Reading an antibody interface on a helix-turn-helix regulator

The target is a helix-turn-helix transcriptional regulator from Eggerthellaceae; proteins of this family typically bind DNA to control genes. The binder is an antibody Fv, with heavy-chain residues marked H: and light-chain residues marked L:, each chain numbered sequentially. Every structure and every outcome here is computed; nothing has been measured at the bench.

Target sequence: MNGDFKIGLGTAIRMRRAKANLKKEQFALMVGINRLTLRKIESGTANPQLDVLLKIANGLDVPISTLFFEGEALAREFAEKRPFA

Starting design: VH: EVQLVESGGGLVQPGGSLRLSCAASGFDIRYARIDWVRQAPGKGLEWVADVLEVSELVIYNQRFKGRFTLSVDRSKNTLYLQMNSLRAEDTAVYYCARADVASFAFDYWGQGTLVTVSS VL: DIQMTQSPSSLSASVGDRVTITCKASQDVEDDLAWYQQKPGKAPKLLIYSASSLQTGVPSRFSGSGSGTDFTLTISSLQPEDFATYYCQQTLDFPYTFGQGTKVEIK

A model of the two together, with the target as the first chain:
């Protein structure tokens, strides 16, 4: 459940960064986090603090609630691919 | 089961227009990433565009410079590729494919639809 | 744009051979690299994602390795159904780009 959300949230961030034509290095510098941290967030393997997510949302010029909504929506599709169901 | 079915290909003259359809079944297109990828006869694969409908995000390969437009009809669970100002070099099989949420790789592909641009 | 270059462009091999195909990216793509198999008249089929992860339903004779700029697809013991064209694809940045393909032919 939490892992699925982190993957969905990371994908939403990665898609919006890509739409803005920002490379990982550029975006990490812009929002004040290191590139490895951004990589882990986008892959869903980090547990970032809220302040980091707020920096990301500001850098993408979207409300954090938009990223969370998209993260939840994408997490639902990822969970439906699991063989458990 | 997940299925993607392309349609709408055919013969069109240079400068013409064509709309391709990608009908999805087995999943809700709103919460998926769906891409168009094309392959000219005897050639390799070329990425065309990506849509994440829930976010209203559409990303185009700039090579096509606004000639191609994606749209989604949620009620029909169908993705469309509108192609305008077609050129001979646009002749290809056009595939729609679903991108995996985590890896971004294309784990499901349709059978493709052939577009031929010729006088 | 990130260019993906495959080697070789084609090869001839016999059933049972070990086959190795390489893919080189023009810049660091981390492990965001996929491999596809395509047979004539068919859509591509995903084999490997994230450089080394085997897609569900793909035989274990297929493996992927590498990271950064240099990647390898290996078929440990070639089977008759493996004669096809193979493509790598980077999934790090848009536009997604594919290698030019490697055709594996029967000897």
């Amino acid at each position: 459940m939490n892992g699925d959300f982190k993957i969905g949230l990371g994908t939403a961030i990665r898609m919006r960064r890509a739409k803005a034509n920002l490379k990982k290095e550029q975006f990490a510098l812009m929002v004040g986090i290191n590139r490895l941290t951004l990589r882990k967030i986008e892959s869903g393997t980090a547990n970032p603090q809220l302040d980091v997510l707020l920096k990301i949302a500001n850098g993408l010029d979207v409300p954090i609630s938009t990223l969370f909504f998209e993260g939840e929506a994408l997490a639902r599709e990822f969970a439906e691919k699991r063989p458990f169901a | 089961e997940v299925q993607l079915v392309e349609s709408g290909g055919g013969l069109v003259q240079p400068g013409g227009s064509l709309r391709l359809s990608c009908a999805a079944s087995g999943f809700d297109i709103r919460y998926a990433r769906i891409d168009w990828v094309r392959q000219a006869p005897g050639k390799g694969l070329e990425w065309v565009a990506d849509v994440l409908e829930v976010s209203e995000l559409v990303i185009y390969n700039q090579r096509f410079k606004g000639r191609f437009t994606l749209s989604v009809d949620r009620s029909k669970n169908t993705l469309y590729l509108q192609m305008n100002s077609l050129r001979a070099e646009d002749t290809a099989v056009y595939y729609c494919a679903r991108a995996d949420v985590a890896s971004f790789a294309f784990d499901y592909w349709g059978q493709g639809t052939l577009v031929t641009v010729s006088s | 744009d990130i260019q993906m270059t495959q080697s070789p462009s084609s090869l001839s091999a016999s059933v049972g051979d070990r086959v190795t195909i390489t893919c080189k990216a023009s810049q660091d793509v981390e492990d965001d690299l996929a491999w596809y198999q395509q047979k004539p008249g068919k859509a591509p089929k995903l084999l490997i994602y994230s450089a080394s992860s085997l897609q569900t339903g793909v035989p274990s004779r297929f493996s992927g390795s590498g990271s950064g700029t240099d990647f390898t697809l290996t078929i440990s013991s070639l089977q008759p159904e493996d004669f096809a064209t193979y493509y790598c694809q980077q999934t790090l940045d848009f536009p997604y780009t594919f290698g030019q393909g490697t055709k594996v032919e029967i000897k």

The heavy chain sits over two helical stretches of the target. H:Leu52, H:Leu57 and H:Phe104 pack around target Met15, while H:Tyr31 and H:Ser55 reach target Ala73, Glu77 and Glu70. The light chain brings acids, L:Glu30, L:Asp31 and L:Asp32, towards target Arg14, Lys24, Arg35 and Arg39, and L:Phe94 packs on target Met15 and Ala18. Each variant below is compared with the working design, which at first is this starting design.

1. This variant carries two mutations, H:serine 55 to tryptophan and H:valine 58 to tryptophan. Computed binding goes down by a large margin, so the working design stays. Before the change, H:Ser55 hydrogen-bonds to target Glu70, and the backbone of H:Val58 does so to target Lys19. Afterwards neither tryptophan is placed with confidence. A likely reason is size: two bulky rings replace two small side chains in a close-fitting loop.

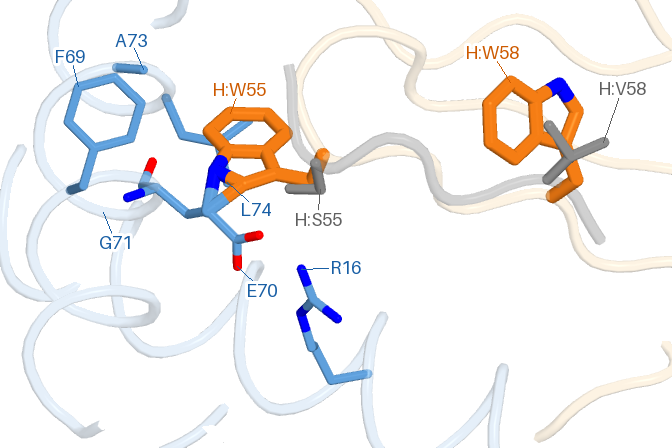
H:serine 55 to tryptophan and H:valine 58 to tryptophan, near target Glu70, Ala73 and Leu74, with the old side chains gray, the new ones orange and the target blue. Only one of the repeated predictions is pictured each time, with dashes for its possible hydrogen bonds; the description keeps to bonds found in a majority of the models.

2. The next variant pairs H:tyrosine 31 to leucine with H:isoleucine 59 to proline. Again the modelled interaction gets much weaker, and the working design is kept. H:Tyr31 had packed on target Ala73 and Glu77, and H:Ile59 on target Ala18 and Lys19; the model gives neither replacement a reliable position. Losing the aromatic ring at 31 may contribute, but the proline could equally be responsible.

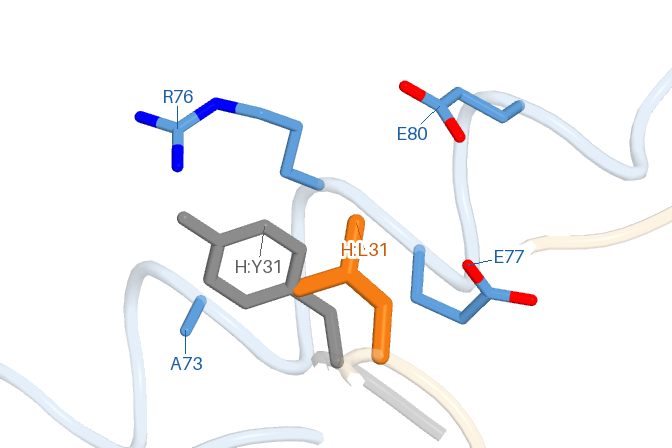
H:tyrosine 31 to leucine, beside target Ala73, Glu77 and Glu80.

3. Here H:aspartate 28 becomes leucine and H:arginine 98 becomes threonine. Predicted affinity is essentially unchanged, and the working design stays as it was. H:Asp28 had only a marginal contact with target Glu77, and H:Leu28 has no lasting one. H:Arg98 sat close to target Lys81, positive beside positive; H:Thr98 hydrogen-bonds to that lysine instead, but H:Asp100 loses its salt bridge with it. Relief in one place may be offset by loss in the other.

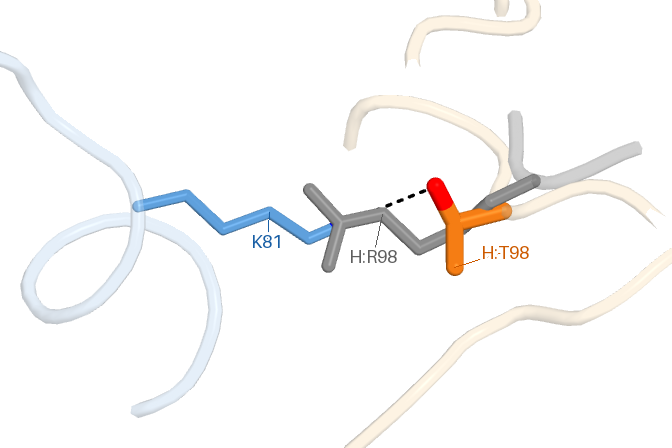
H:arginine 98 to threonine, next to target Lys81.

4. H:valine 101 to leucine is combined with L:leucine 92 to asparagine. Predicted affinity rises, and both mutations enter the working design. H:Leu101 keeps the backbone hydrogen bond to target Thr11 and packs on target Leu74 and Phe78, where H:Val101 had packed on Thr11 and Leu74. The longer greasy side chain probably suits this hydrophobic patch. L:Asn92 makes the same slight contacts with target Arg14 and Lys24 as L:Leu92 did, so its share of the gain is unknown.

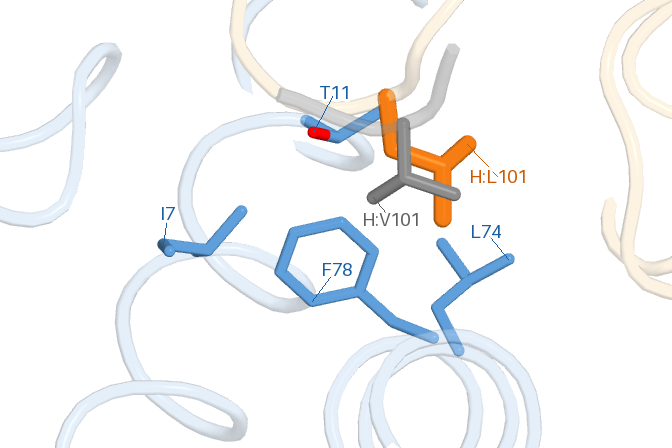
H:valine 101 to leucine, among target Thr11, Leu74 and Phe78.

5. Two mutations follow: H:phenylalanine 104 to histidine and L:asparagine 92 to serine. Computed binding holds level, so neither is adopted. H:His104 still packs on target Arg14, as H:Phe104 did, perhaps because it is also an aromatic ring. L:Ser92 gains a backbone hydrogen bond to Arg14, while L:Asp32 gives up its salt bridge with the same residue.

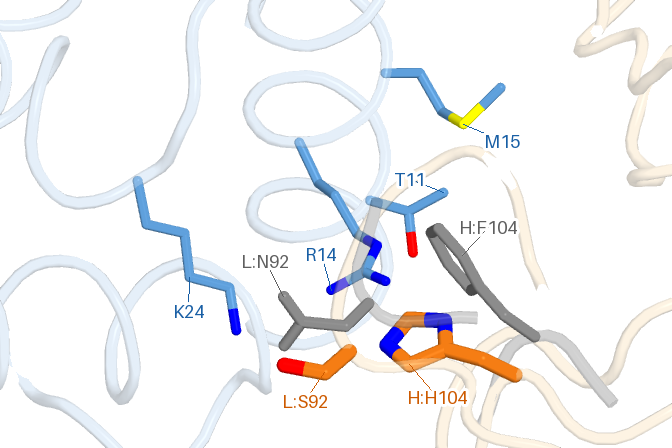
H:phenylalanine 104 to histidine and L:asparagine 92 to serine, near target Arg14, Met15 and Lys24.

6. This variant changes H:arginine 33 to glutamine and H:leucine 57 to valine. The modelled interaction gets stronger, and the pair is carried forward. H:Arg33 had packed on target Met15; H:Gln33 makes only light contact with target Thr11, Arg14 and Met15. H:Val57 retains all of the leucine's packing, on target Met15, Arg16 and Lys19. Removing a positive charge from a region rich in target arginine and lysine may help, though the two mutations are not separated.

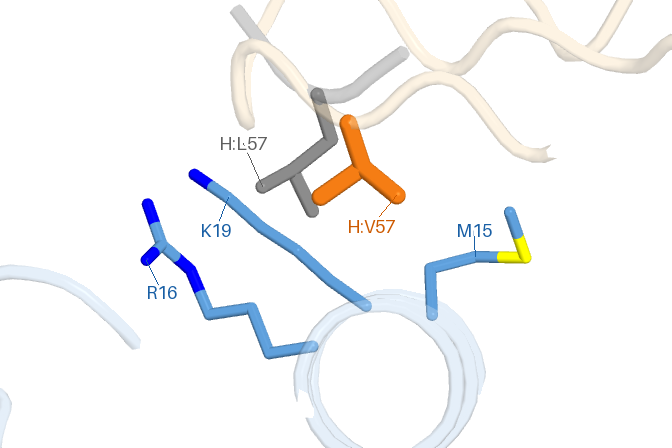
H:leucine 57 to valine, against target Met15, Arg16 and Lys19.

7. H:glutamine 33 to valine is tried with L:glutamate 30 to aspartate. Predicted affinity does not move appreciably, and the working design remains. H:Val33 packs on target Met15. L:Asp30 keeps its salt bridges with target Arg35 and Arg39 but loses the one with Lys24, which L:Asp32 picks up. Preserving the negative charge probably explains why the shorter acid is tolerated.

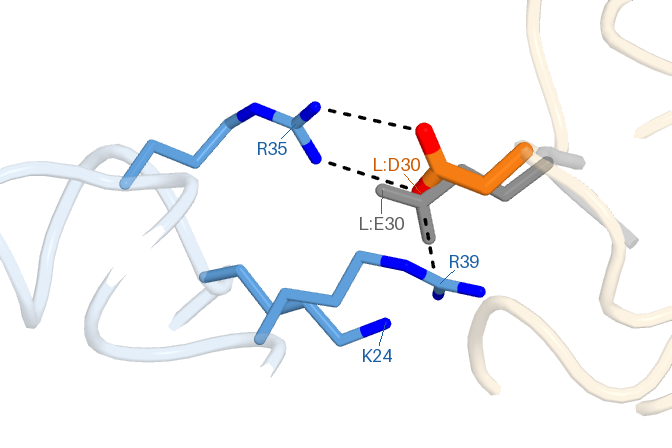
L:glutamate 30 to aspartate, facing target Lys24, Arg35 and Arg39.

8. On the light chain, threonine L:91 to valine joins phenylalanine L:94 to histidine. Computed binding is about the same, so both are left out. L:Val91 forms a backbone hydrogen bond to target Arg14. L:His94 still packs on target Ala18 but no longer on Met15, and L:Asp32 loses its salt bridge with Arg39. Gains and losses are mixed, and the contacts do not single out a cause for the level result.

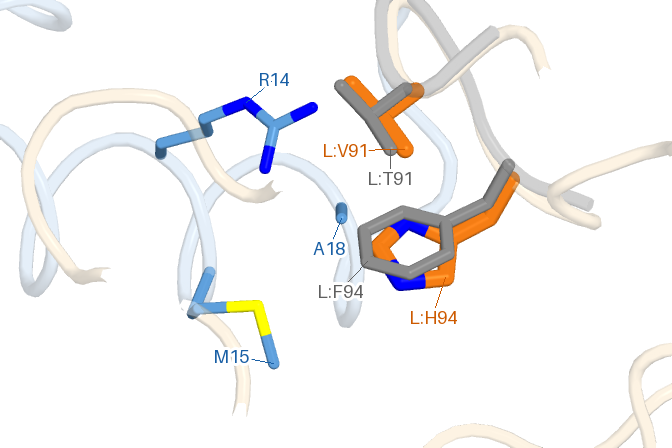
L:phenylalanine 94 to histidine and L:threonine 91 to valine, near target Arg14, Met15 and Ala18.

9. Both mutations here go to alanine: H:leucine 52 and H:serine 55. Predicted affinity falls steeply, and the working design is unchanged. H:Leu52 had packed on target Met15 and Leu74; H:Ala52 reaches only Met15. H:Ser55 had hydrogen bonds to target Glu70 and, through its backbone, to Arg16; H:Ala55 has neither. Lost hydrophobic surface and lost polar contact are both plausible causes.

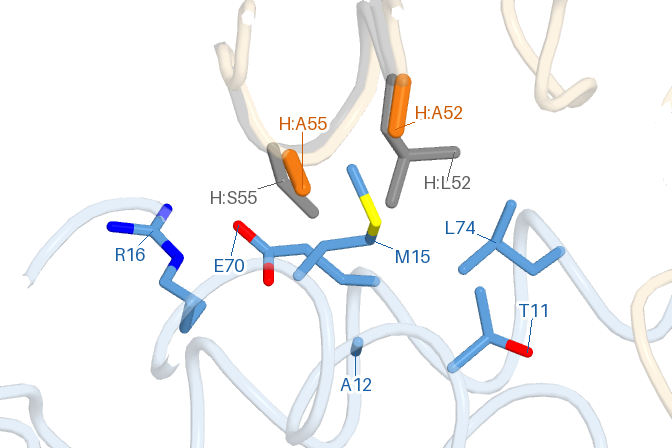
H:serine 55 to alanine and H:leucine 52 to alanine, near target Met15, Arg16, Glu70 and Leu74.

10. H:serine 55 to aspartate comes with H:aspartate 107 to tryptophan. The modelled interaction gets far weaker, and neither mutation is kept. H:Asp55 lies close to target Glu70 without the serine's hydrogen bonds, and two negative charges there should repel. H:Trp107 gains packing on target Arg82, where H:Asp107 had no stable contact, but its own effect cannot be isolated.

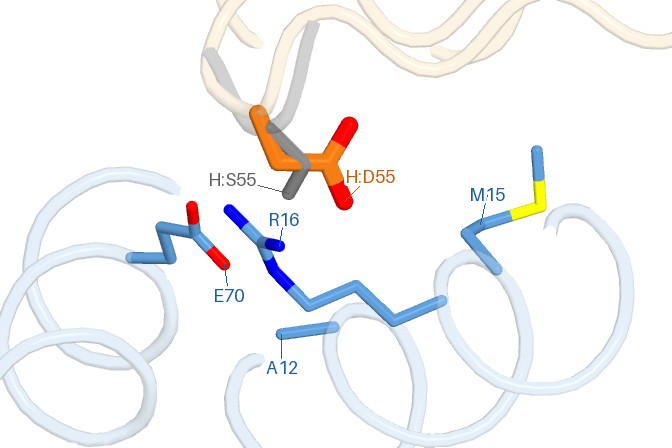
H:serine 55 to aspartate, near target Arg16 and Glu70.

11. The mutations are H:tyrosine 31 to valine and L:tyrosine 96 to glycine. Computed binding goes down plainly, and the working design stands. H:Val31 still packs on target Ala73 and Glu77, and adds Leu74. L:Tyr96 had hydrogen-bonded to target Arg14; L:Gly96 has no side chain to offer and keeps no steady contact. That loss may matter, as may the missing aromatic ring at H:31.

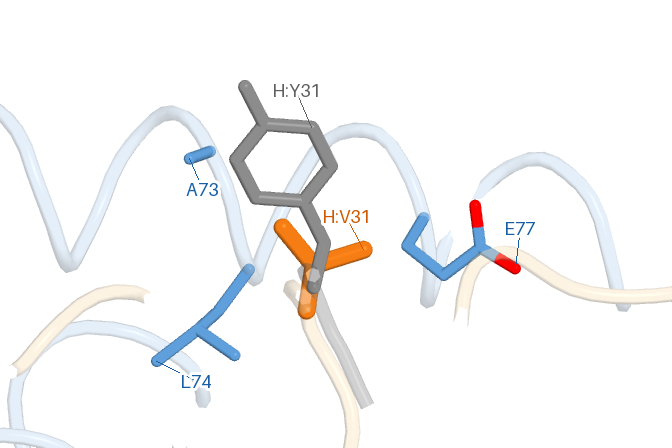
H:tyrosine 31 to valine, beside target Ala73, Leu74 and Glu77.

12. Two neighbours change together: H:phenylalanine 27 to glutamate and H:aspartate 28 to threonine. Predicted affinity is lower, so the working design is retained. H:Glu27 packs on target Lys81, whereas H:Phe27 only grazed Glu77. H:Asp28 had a backbone hydrogen bond to target Glu77, and H:Thr28 makes just a slight contact there. The lost bond may contribute, but the contacts explain this result only in part.

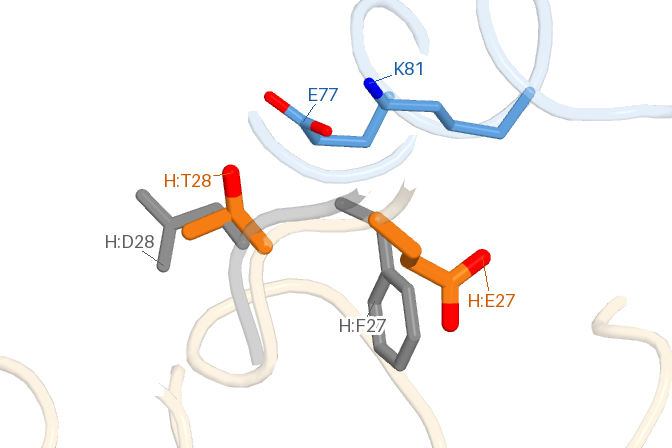
H:phenylalanine 27 to glutamate and H:aspartate 28 to threonine, near target Glu77 and Lys81.

13. This variant enlarges two side chains: H:leucine 101 to tyrosine and L:phenylalanine 94 to tryptophan. Computed binding drops heavily, and both are set aside. H:Tyr101 packs on target Ile7 and Phe78 and bonds through its backbone to Thr11, but leaves Leu74. L:Trp94 keeps target Met15 and Ala18 and adds Arg14 and a backbone hydrogen bond to Lys23. Extra contacts clearly do not guarantee a better prediction; the added bulk may strain the fit.

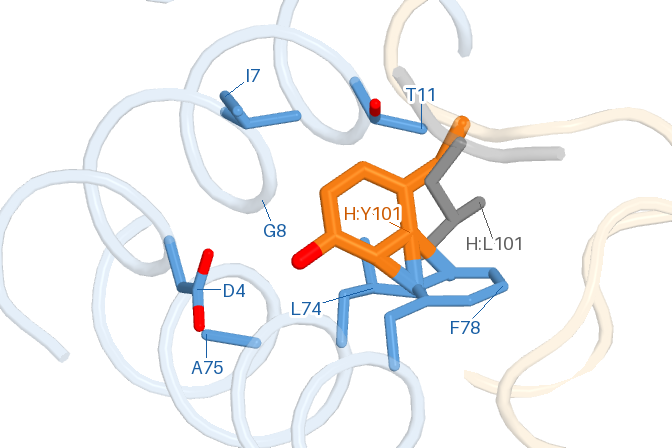
H:leucine 101 to tyrosine, among target Ile7, Thr11, Leu74 and Phe78.

14. H:aspartate 50 to tryptophan is paired with L:phenylalanine 94 to leucine. The modelled interaction weakens greatly, and the working design is not altered. H:Trp50 packs on target Met15 and Ala18, where H:Asp50 touched Met15 only lightly. L:Leu94 loses the phenylalanine's packing on those two residues, and H:Ser55 loses its hydrogen bonds to target Arg16 and Glu70. The large new ring may disturb its surroundings, though L:Leu94 may share the blame.

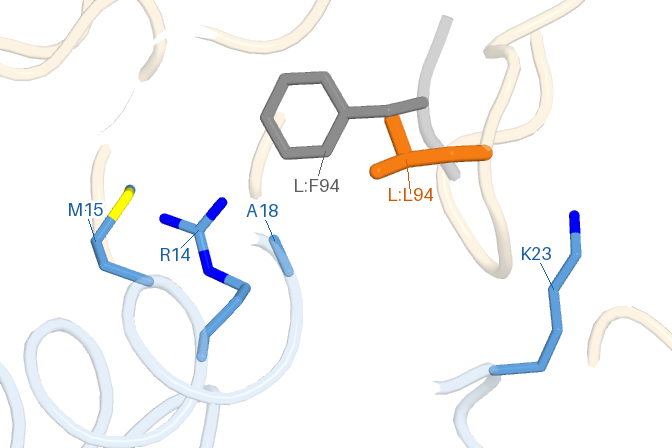
L:phenylalanine 94 to leucine, near target Met15, Ala18 and Lys23.

15. Next come H:tyrosine 31 to threonine and H:serine 55 to aspartate. Predicted affinity is far lower, and the working design carries on. The packing of H:Tyr31 on target Ala73 and Glu77 and the hydrogen bonds of H:Ser55 to Arg16 and Glu70 are replaced by side chains the model cannot place reliably. An acid facing Glu70 is again unfavorable in charge, but the two effects are not separated.

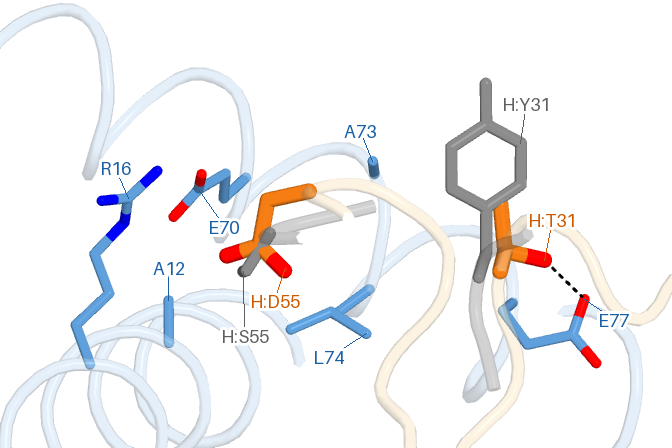
H:serine 55 to aspartate and H:tyrosine 31 to threonine, near target Arg16, Glu70, Ala73 and Glu77.

16. H:tyrosine 31 to tryptophan is tested with H:arginine 98 to leucine. Computed binding stays level, and neither replaces the residue in the working design. H:Trp31 keeps the packing on target Ala73 and Glu77 and adds Phe69, while H:Leu98 still packs on Lys81. Keeping an aromatic ring at 31 probably helps the variant hold its ground.

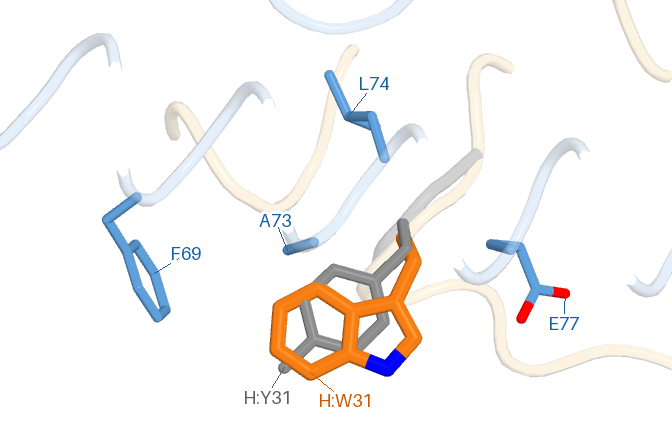
H:tyrosine 31 to tryptophan, beside target Phe69, Ala73 and Glu77.

17. H:glutamine 33 to valine returns, now with L:tyrosine 96 to phenylalanine. Predicted affinity is higher, and both mutations join the working design. H:Val33 touches only target Thr11, and L:Phe96 gives up the tyrosine's hydrogen bond to Arg14, yet H:Phe104 gains packing on Thr11 and Met15. Two less polar side chains may favor that packing, but the contacts do not settle which mutation matters.

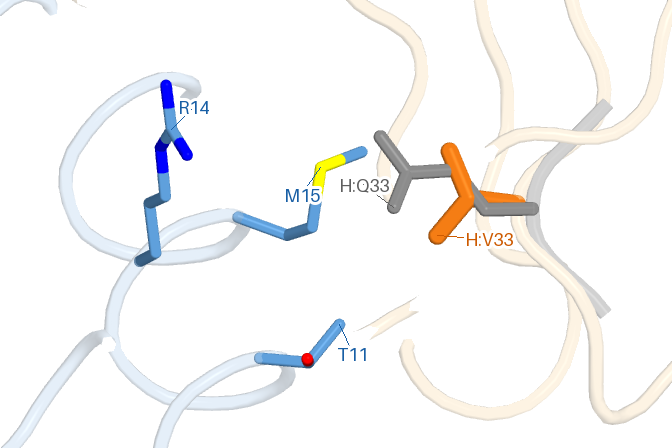
H:glutamine 33 to valine, near target Thr11, Arg14 and Met15.

This last working design is the best overall, with predicted affinity far higher than that of the starting design. It differs by H:Val33, H:Val57, H:Leu101, L:Asn92 and L:Phe96.

Final design: VH: EVQLVESGGGLVQPGGSLRLSCAASGFDIRYAVIDWVRQAPGKGLEWVADVLEVSEVVIYNQRFKGRFTLSVDRSKNTLYLQMNSLRAEDTAVYYCARADLASFAFDYWGQGTLVTVSS VL: DIQMTQSPSSLSASVGDRVTITCKASQDVEDDLAWYQQKPGKAPKLLIYSASSLQTGVPSRFSGSGSGTDFTLTISSLQPEDFATYYCQQTNDFPFTFGQGTKVEIK

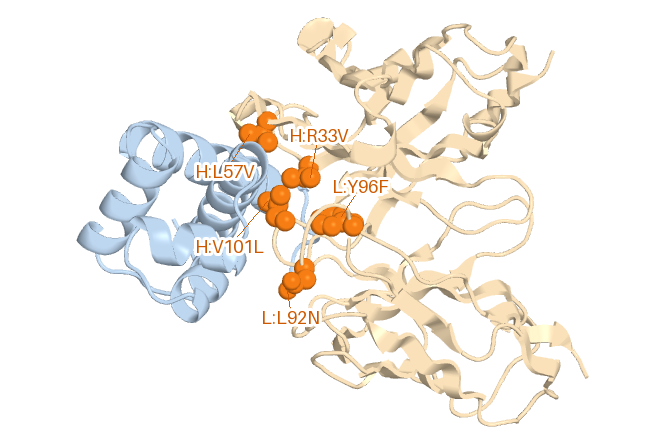
The whole final complex, with the target pale blue, the binder pale orange and the side chains that differ from the start shown as orange spheres.

What does this target want from a binder? The predictions favor a hydrophobic core from the heavy chain: leucine at H:101 against target Leu74 and Phe78, leucine at H:52 on Met15 and Leu74, and valine at H:57 on Met15, Arg16 and Lys19. At H:33, an uncharged residue appears preferable to arginine. H:31 favors an aromatic ring: tryptophan holds level, while variants with leucine, valine or threonine all do worse, always alongside another mutation.

H:55 favors a small polar serine near target Glu70. Tryptophan, alanine and aspartate all accompany large predicted losses, though never alone; an acid there is best avoided. Around the basic residues Lys24, Arg35 and Arg39, the light chain's acids at 30, 31 and 32 fit by charge, and aspartate is tolerated at L:30. At L:94, phenylalanine or histidine is safer than leucine or tryptophan on present evidence, and at L:96 phenylalanine looks more promising than glycine. H:98 seems permissive. Above all, the predictions advise against adding bulk merely to collect contacts.